The target is PksB, a putative zinc-dependent hydrolase of polyketide biosynthesis from Rhodospirillales: MPVDFSADHGDWSLSVVVTDPPWFENCYIVRHKASGQQLVVDPGSNADKIAEALMEGGGKVEAILLTHGHPDHLGAVRALQDRFGVPARAHANEEPLVLRIVDYARARLGLQVEQPHPLAYFTDADTLSLGGQRIRAIATPGHTPGGVCFDFGSFVLTGDTLFNEGVGRTDLPGGDGRLLMGSITRLLEQLPDPAAWLYAGHGPRWTVAEARPWWASMMRHGGF

The starting design is a 64-residue minibinder: MKLTKKIKEVIYSLIKERQNSFPQLMPGSPEFRRVYFGKFKKYLPEESDEEIEKLVDVMNNFIL

Backbone model:
């Protein structure tokens, strides 16, 4: 079956499609239960698997969201735009990376990625929603300049900002380690529910309650 | 270096294993290099140290 993991989050249901090796990246499908409307977040590869999961959910696909513009998070965007006729959106500060993504993926990874159709970028001034229910986009630059986390209340999609006991690398173009440390500190300060789940771009989920003491310890030891 | 099917499977399995490791080692760090050199050597004992260093570089470059 195409869905590798699913969880019930009150007003939302969440499905995870683990995408192709070597990245084993987590593509998230979020469904607003009351409306049946769906979002796809970070469709990294294997568009057929992701599309099959969306069809099993049965609701209208409204948009593709990106936590950031790296190849392993956007590799299926073009195919899904073509199949579902939906906009793809990222923070505006990701635009330079997204515009160069074909060349970047080829040069860094030897990987062919299709250029997405032009994105409908958002900024800090924009409000995101699904089914009329607000989604908070929290800017968390440092892994990339326009990295964001998507806050749904009971769970947060953290991309490559924060992993379970790990952080995104900051030595790739556009990375900034001190900026990422500040971003993670501010992220964890503004997530009020310690029971909320954190779902990263790679690896297993954890909770805000687990992340806070881990991060405090990291900062006491000088960070990463 | 030529990536055979066996070598690709080792690289892929180590990337997946890293995602579930605690602590998750930072790519490019000396600790990352030391740990994954050892793990590659364990799975591919016939490969020279120089070839194992190249595999660590390949793994490092795949991680984004």
């Amino acid at each position: 079956m195409p869905v590798d993991f699913s969880a019930d989050h009150g007003d939302w249901s969440l499905s995870v499609v683990v995408t192709d090796p070597p990245w084993f990246e987590n593509c998230y499908i979020v469904r607003h239960k009351a409306s049946g409307q769906q979002l796809v977040v970070d469709p990294g590869s294997n568009a057929d698997k992701i599309a099959e999961a969306l069809m099993e959910g049965g609701g209208k696909v409204e948009a593709i969201l990106l936590t950031h513009g790296h190849p392993d998070h956007l590799g299926a965007v073009r195919a899904l735009q073509d199949r579902f006729g939906v906009p793809a959106r990222a923070h505006a500060n990701e635009e330079p990376l997204v515009l160069r993504i074909v060349d970047y993926a080829r040069a860094r990874l030897g990987l062919q990625v299709e250029q997405p159709h032009p994105l409908a970028y958002f900024t800090d001034a924009d409000t995101l929603s699904l089914g009329g229910q607000r989604i908070r986009a929290i800017a968390t630059p440092g892994h990339t300049p326009g990295g964001v986390c998507f806050d749904f209340g009971s769970f947060v999609l953290t991309g490559d900002t924060l992993f379970n006991e790990g952080v995104g690398r900051t030595d790739l173009p556009g990375g900034d380690g001190r900026l990422l440390m500040g971003s993670i500190t501010r992220l964890l300060e503004q997530l009020p529910d310690p029971a909320a789940w954190l779902y990263a771009g790679h690896g297993p989920r954890w909770t805000v309650a687990e992340a806070r003491p881990w991060w405090a310890s990291m900062m006491r030891h000088g960070g990463f | 270096m030529k990536l055979t099917k066996k070598i690709k499977e080792v690289i892929y399995s180590l990337i997946k294993e890293r995602q579930n490791s605690f602590p998750q080692l930072m790519p490019g760090s000396p600790e990352f290099r030391r740990v994954y050199f050892g793990k590659f050597k364990k799975y591919l004992p016939e490969e020279s140290d120089e070839e194992i260093e190249k595999l660590v570089d390949v793994m490092n470059n795949f991680i984004l």

The site is mostly loops. The binder's first helix lies against target Pro21 through Phe24 and His202, the following loop runs along target Phe163 to Arg169, and the end of the third helix and the tail reach target Arg108, Pro71 and Asp72. All structures and binding changes here are computed, and none has been confirmed by measurement.

Mutations are always in the binder. Each variant is compared with the reference, the best design so far.

What is the net effect of Asn20Tyr/Phe22Leu on binding?

Prediction: A net gain. In the first helix, Asn20 only grazes target Pro204, whereas Tyr20 rests against both Gly203 and Pro204. In the loop, Leu22 keeps phenylalanine's contacts with target Asn164 and Glu165. A flat ring suits an exposed glycine-proline surface, making tyrosine the likelier contributor. Both mutations enter the reference.

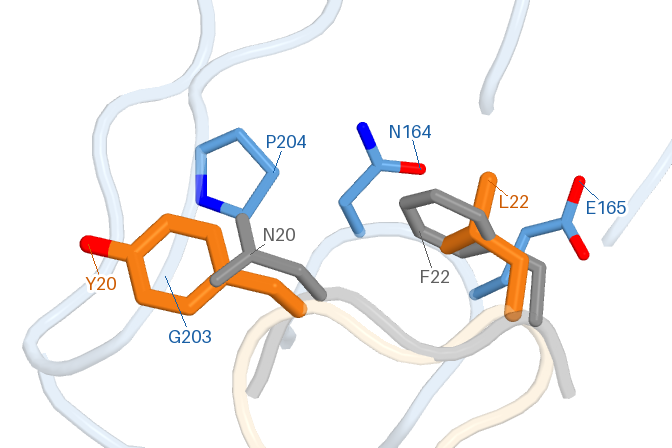
Phe22Leu and Asn20Tyr by target Asn164, Glu165, Gly203 and Pro204, with old side chains gray, new ones orange and target residues blue. These views use one predicted model apiece and draw its polar contacts as dashes; the discussion ignores those that don't recur across predictions.

Does Tyr12Glu/Leu22Lys/Asn60Leu bind more tightly or more loosely?

Prediction: More tightly. Glu12, in the first helix, keeps target Pro21 and Pro22 and adds Phe24. Lys22 gives up target Asn164 but stays against Glu165, whose charge it may complement. In the third helix, the backbone of Leu60 hydrogen-bonds to target Arg108 as well as Arg169. The credit cannot be divided, and all three carry forward.

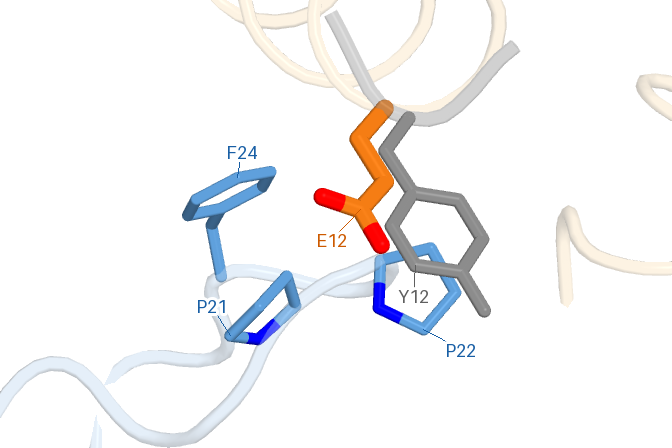
Tyr12Glu beside target Pro21, Pro22 and Phe24.

Would Pro23Val/Leu64Gln make the binder better?

Prediction: Probably not; it looks far worse. The terminal Leu64 nestles against target His70, Pro71 and Asp72, its backbone bonded to His143. Gln64 trades this arrangement for other contacts, including hydrogen bonds to target Asp72 and Arg169. Neither residue at binder position 23 steadily touches the target, but its neighbors lose hold of target Phe163 and Glu165, so proline may brace the loop.

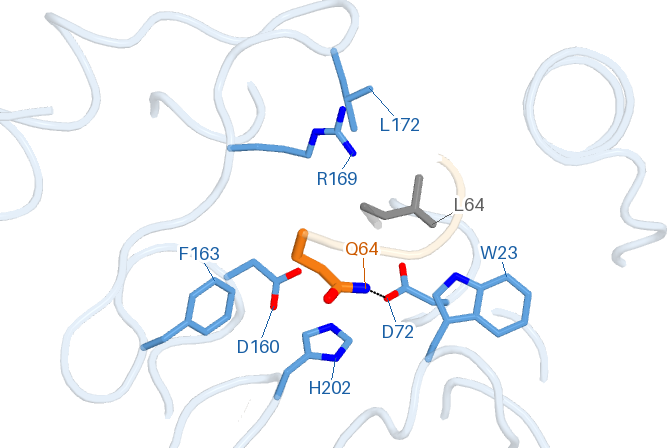
Leu64Gln among target Asp72, Asp160, Arg169 and His202.

What does Lys16Leu/Leu60Asn do to binding?

Prediction: No net effect. Leucine lies against target Phe24 just as lysine does, suggesting that a stretch of hydrocarbon is enough. Restoring Asn60 drops the backbone bond to target Arg108, while binder Leu64 picks up target Leu109. The reference stays.

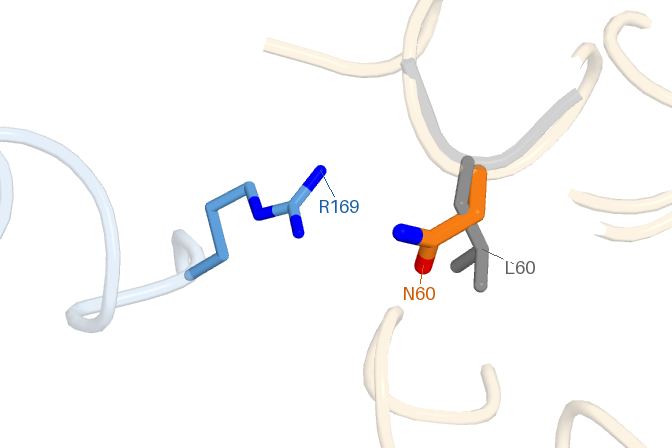
Leu60Asn near target Arg169.

Is binding tighter or looser with Glu12Gln/Leu64Tyr?

Prediction: Looser. Gln12 loses target Phe24. Tyr64 keeps leucine's packing partners and adds target Trp23 and Leu109, but the backbone bond to His143 disappears. The larger ring may keep the tail from seating properly.

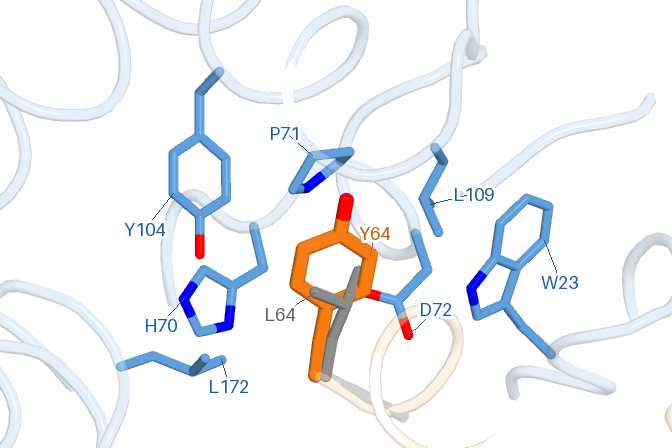
Leu64Tyr among target Trp23, His70, Pro71, Asp72 and Leu109.

Would Lys16Ile/Phe62Trp improve the binder?

Prediction: Probably not; it looks unchanged. Ile16 preserves the contact with target Phe24. In the third helix, Trp62 keeps target Pro22 and the backbone bond to Trp23, though it no longer packs against that ring. Extra bulk seems to buy nothing here.

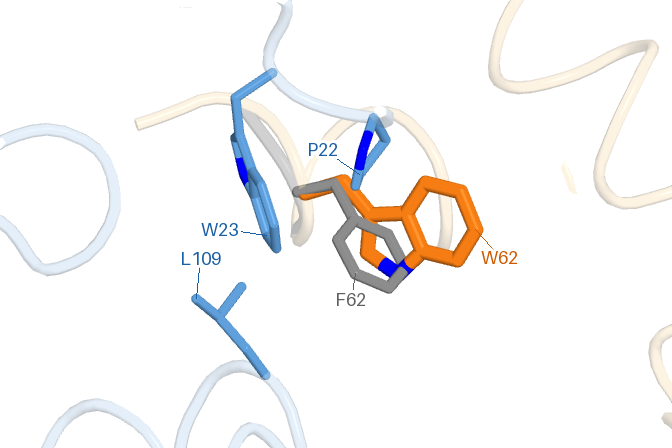
Phe62Trp beside target Pro22 and Trp23.

What is the net effect of Leu60Gln/Ile63Ala/Leu64Tyr?

Prediction: A large loss. This time Tyr64 leaves leucine's site for target Phe163 and His202. Gln60 and Ala63 keep their backbone bonds to target Arg169, but binder residues 60 and 61 both let go of Arg108. Binder Gln19 also loses its bond to target His202, so the disturbance seems to spread beyond the tail.

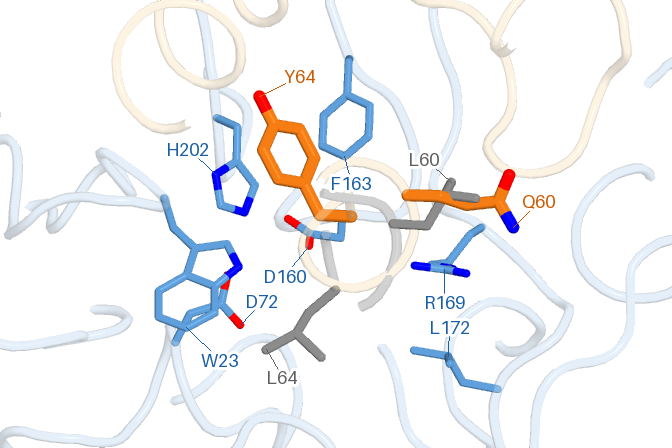
Leu64Tyr and Leu60Gln with target Phe163, Arg169 and His202.

Does Lys16Leu/Gln24Trp/Asn61Gln tighten or loosen binding?

Prediction: Neither; it binds about as well. Leu16 again covers target Phe24. In the loop, Trp24 gives up target Phe163 and the backbone bond to Glu165, lying along Glu165 to Val167 instead. Gln61, in the third helix, adds a second hydrogen bond to target Arg108. Gains and losses may cancel, and the reference stands.

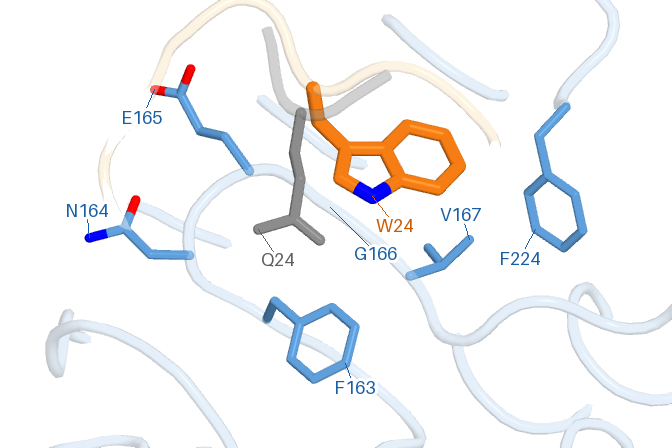
Gln24Trp along target Phe163 to Val167.

Would Tyr20Ile/Gln24Leu/Ile63Ser make a better binder?

Prediction: Probably not; it looks much worse. Ile20 touches target Pro204 but misses Gly203. Leu24 retains glutamine's packing but loses the backbone bond to target Glu165. Ser63 still bonds to target Arg169, yet nearby binder residues lose target Arg108 and Pro71. Perhaps isoleucine's bulk helps hold the tail in position.

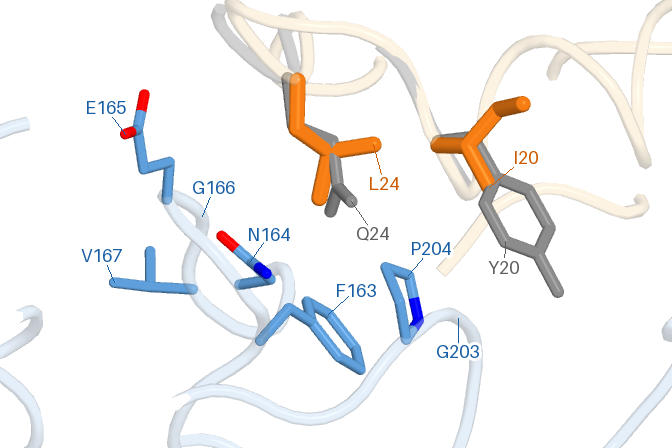
Gln24Leu and Tyr20Ile by target Phe163, Glu165, Gly203 and Pro204.

How does binding change with Glu12Trp/Lys22Leu/Asn61Glu?

Prediction: A net loss. Trp12 keeps target Pro21 and Pro22 but loses Phe24. Leu22 regains target Asn164 while removing the positive charge beside Glu165. Glu61 keeps the backbone bond to target Arg108 without forming a salt bridge, so its charge brings no visible reward.

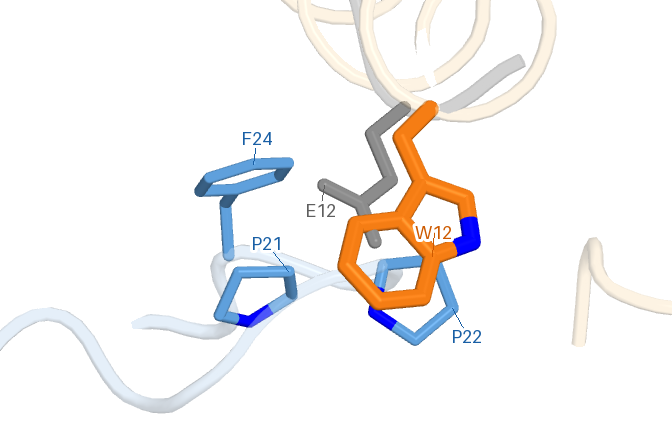
Glu12Trp beside target Pro21, Pro22 and Phe24.

Does Glu12Ser/Met26Tyr/Phe62Leu bind more tightly or more loosely?

Prediction: More tightly. In the loop, Tyr26 keeps methionine's contacts with target Arg169 and Phe224, adds Val167, and hydrogen-bonds to both the backbone and side chain of Thr170. A ring tipped with a hydroxyl suits this mix of greasy and polar groups and plausibly drives the gain, though it is never tested alone. Ser12 sheds target Pro21 but keeps Pro22 and Phe24. Leu62 stops packing against target Trp23 but keeps Pro22 and its backbone bond. This variant becomes the reference.

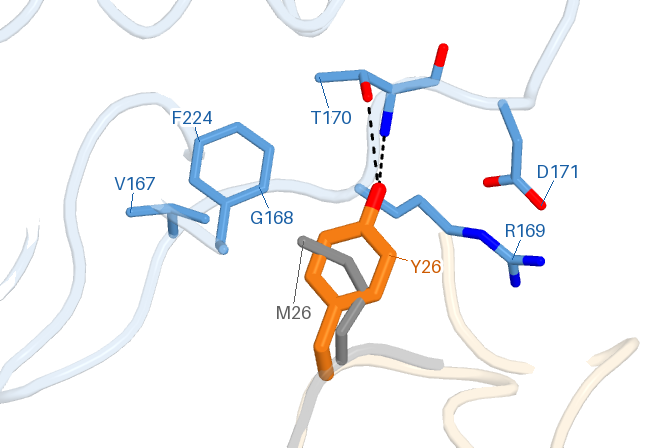
Met26Tyr among target Val167, Arg169, Thr170 and Phe224.

Would Lys16Asp/Tyr20Leu be an improvement?

Prediction: Probably not; it looks worse. Leu20 only brushes target Gly203 and Pro204, which tyrosine covers. Asp16 still touches target Phe24, but a short, charged side chain is probably a poor partner for that ring, and binder Ser12 loses contact with it.

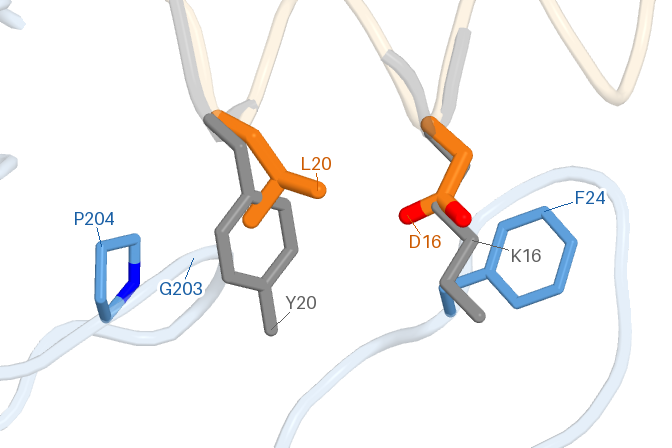
Tyr20Leu and Lys16Asp by target Phe24, Gly203 and Pro204.

What is the net effect of Tyr20Glu/Leu64Lys?

Prediction: A net loss. Glu20 hardly reaches target Pro204. Lys64 forms a salt bridge with target Asp72 and a backbone bond with Arg169, but abandons His70, Pro71, Leu109 and the bond to His143. The new charge pair apparently cannot make up for what the two mutations remove.

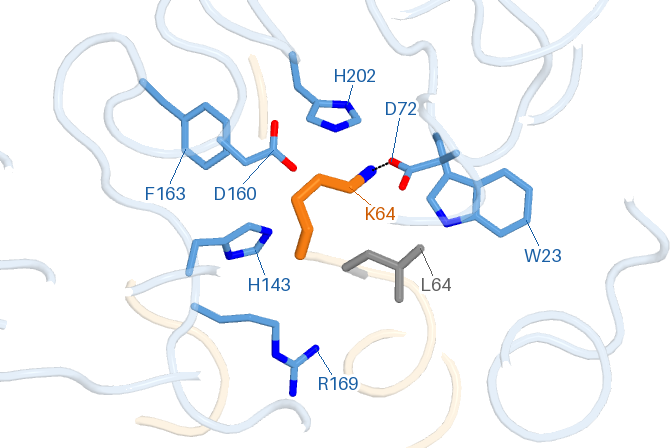
Leu64Lys among target Asp72, His143, Arg169 and His202.

Is Ser12Phe/Gln19Trp/Gln24Ser a tighter or a looser binder?

Prediction: Looser. From the first helix, Gln19 hydrogen-bonds to target His202 and the backbone of Trp23. Trp19 packs against target Phe163 and His202 but makes neither bond. Ser24 keeps its backbone bond but seems too short to reach target Phe163 and Gly166, and Phe12 swaps target Phe24 for Pro21.

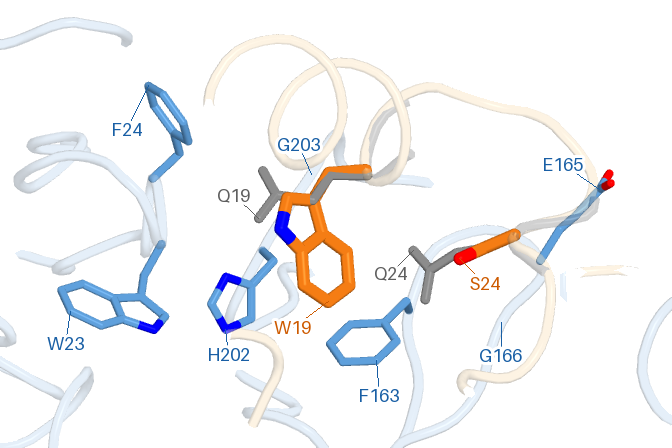
Gln19Trp and Gln24Ser with target Trp23, Phe163, Glu165 and His202.

Would Gln19Met/Gln24Lys/Ile63Glu make the binder better?

Prediction: Probably not; it looks far worse. Met19 touches target His202 but lacks the amide behind glutamine's two hydrogen bonds. Lys24 keeps the old contacts and adds a bond to the backbone of target Asn164. Glu63 retains its backbone bond to target Arg169, while its neighbors lose target Pro22 and His70. Positions 19 and 63 are the likelier causes.

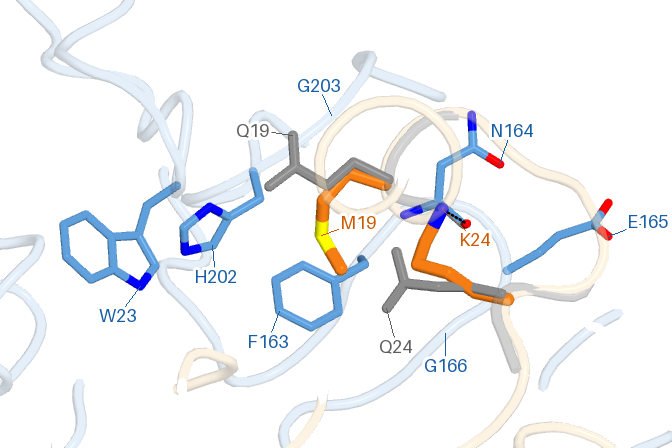
Gln24Lys and Gln19Met with target Trp23, Asn164, Glu165 and His202.

The best design carries Tyr12Ser/Asn20Tyr/Phe22Lys/Met26Tyr/Asn60Leu/Phe62Leu. It has a confidently modelled interface and is predicted to bind far better than the start: MKLTKKIKEVISSLIKERQYSKPQLYPGSPEFRRVYFGKFKKYLPEESDEEIEKLVDVMLNLIL

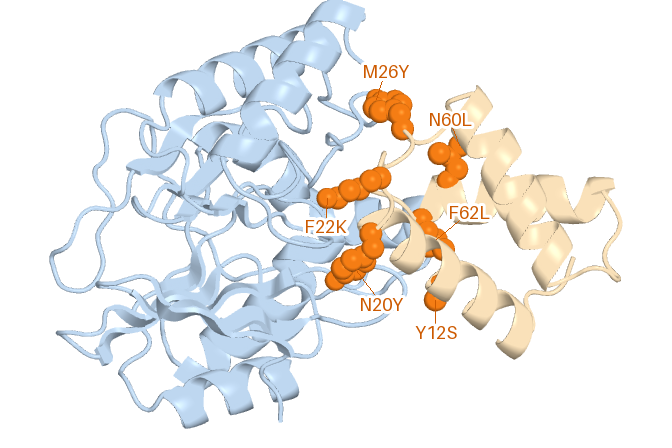
The final complex, with the target pale blue, the binder pale orange and the side chains that differ from the start as orange spheres.

So what does this target want? Since the mutations come in groups, each preference is an inference. The predictions favor tyrosine at binder position 20, covering target Gly203 and Pro204, and at 26, where packing combines with hydrogen bonds to target Thr170. They favor the amide of Gln19 between target Trp23 and His202, and a compact, hydrophobic Leu64 by target Pro71, its backbone bonded to His143. Ile63 also looks worth keeping: every variant replacing it fares far worse, although its backbone bond to target Arg169 survives.

Elsewhere there is more latitude. Binder position 16 accepts lysine, leucine or isoleucine against target Phe24, and 62 accepts several hydrophobic side chains against target Pro22. Serine or glutamate suits 12, lysine suits 22 beside target Glu165, and Gln24 pairs with that residue's backbone. Binder positions 60 and 61 hold the target's arginines mainly through backbone.

The predictions argue against polar or aromatic residues at 64, giving up the ring at 20, removing the amide at 19 and, more tentatively, replacing binder Pro23. New contacts seem to help most when the existing anchors stay in place.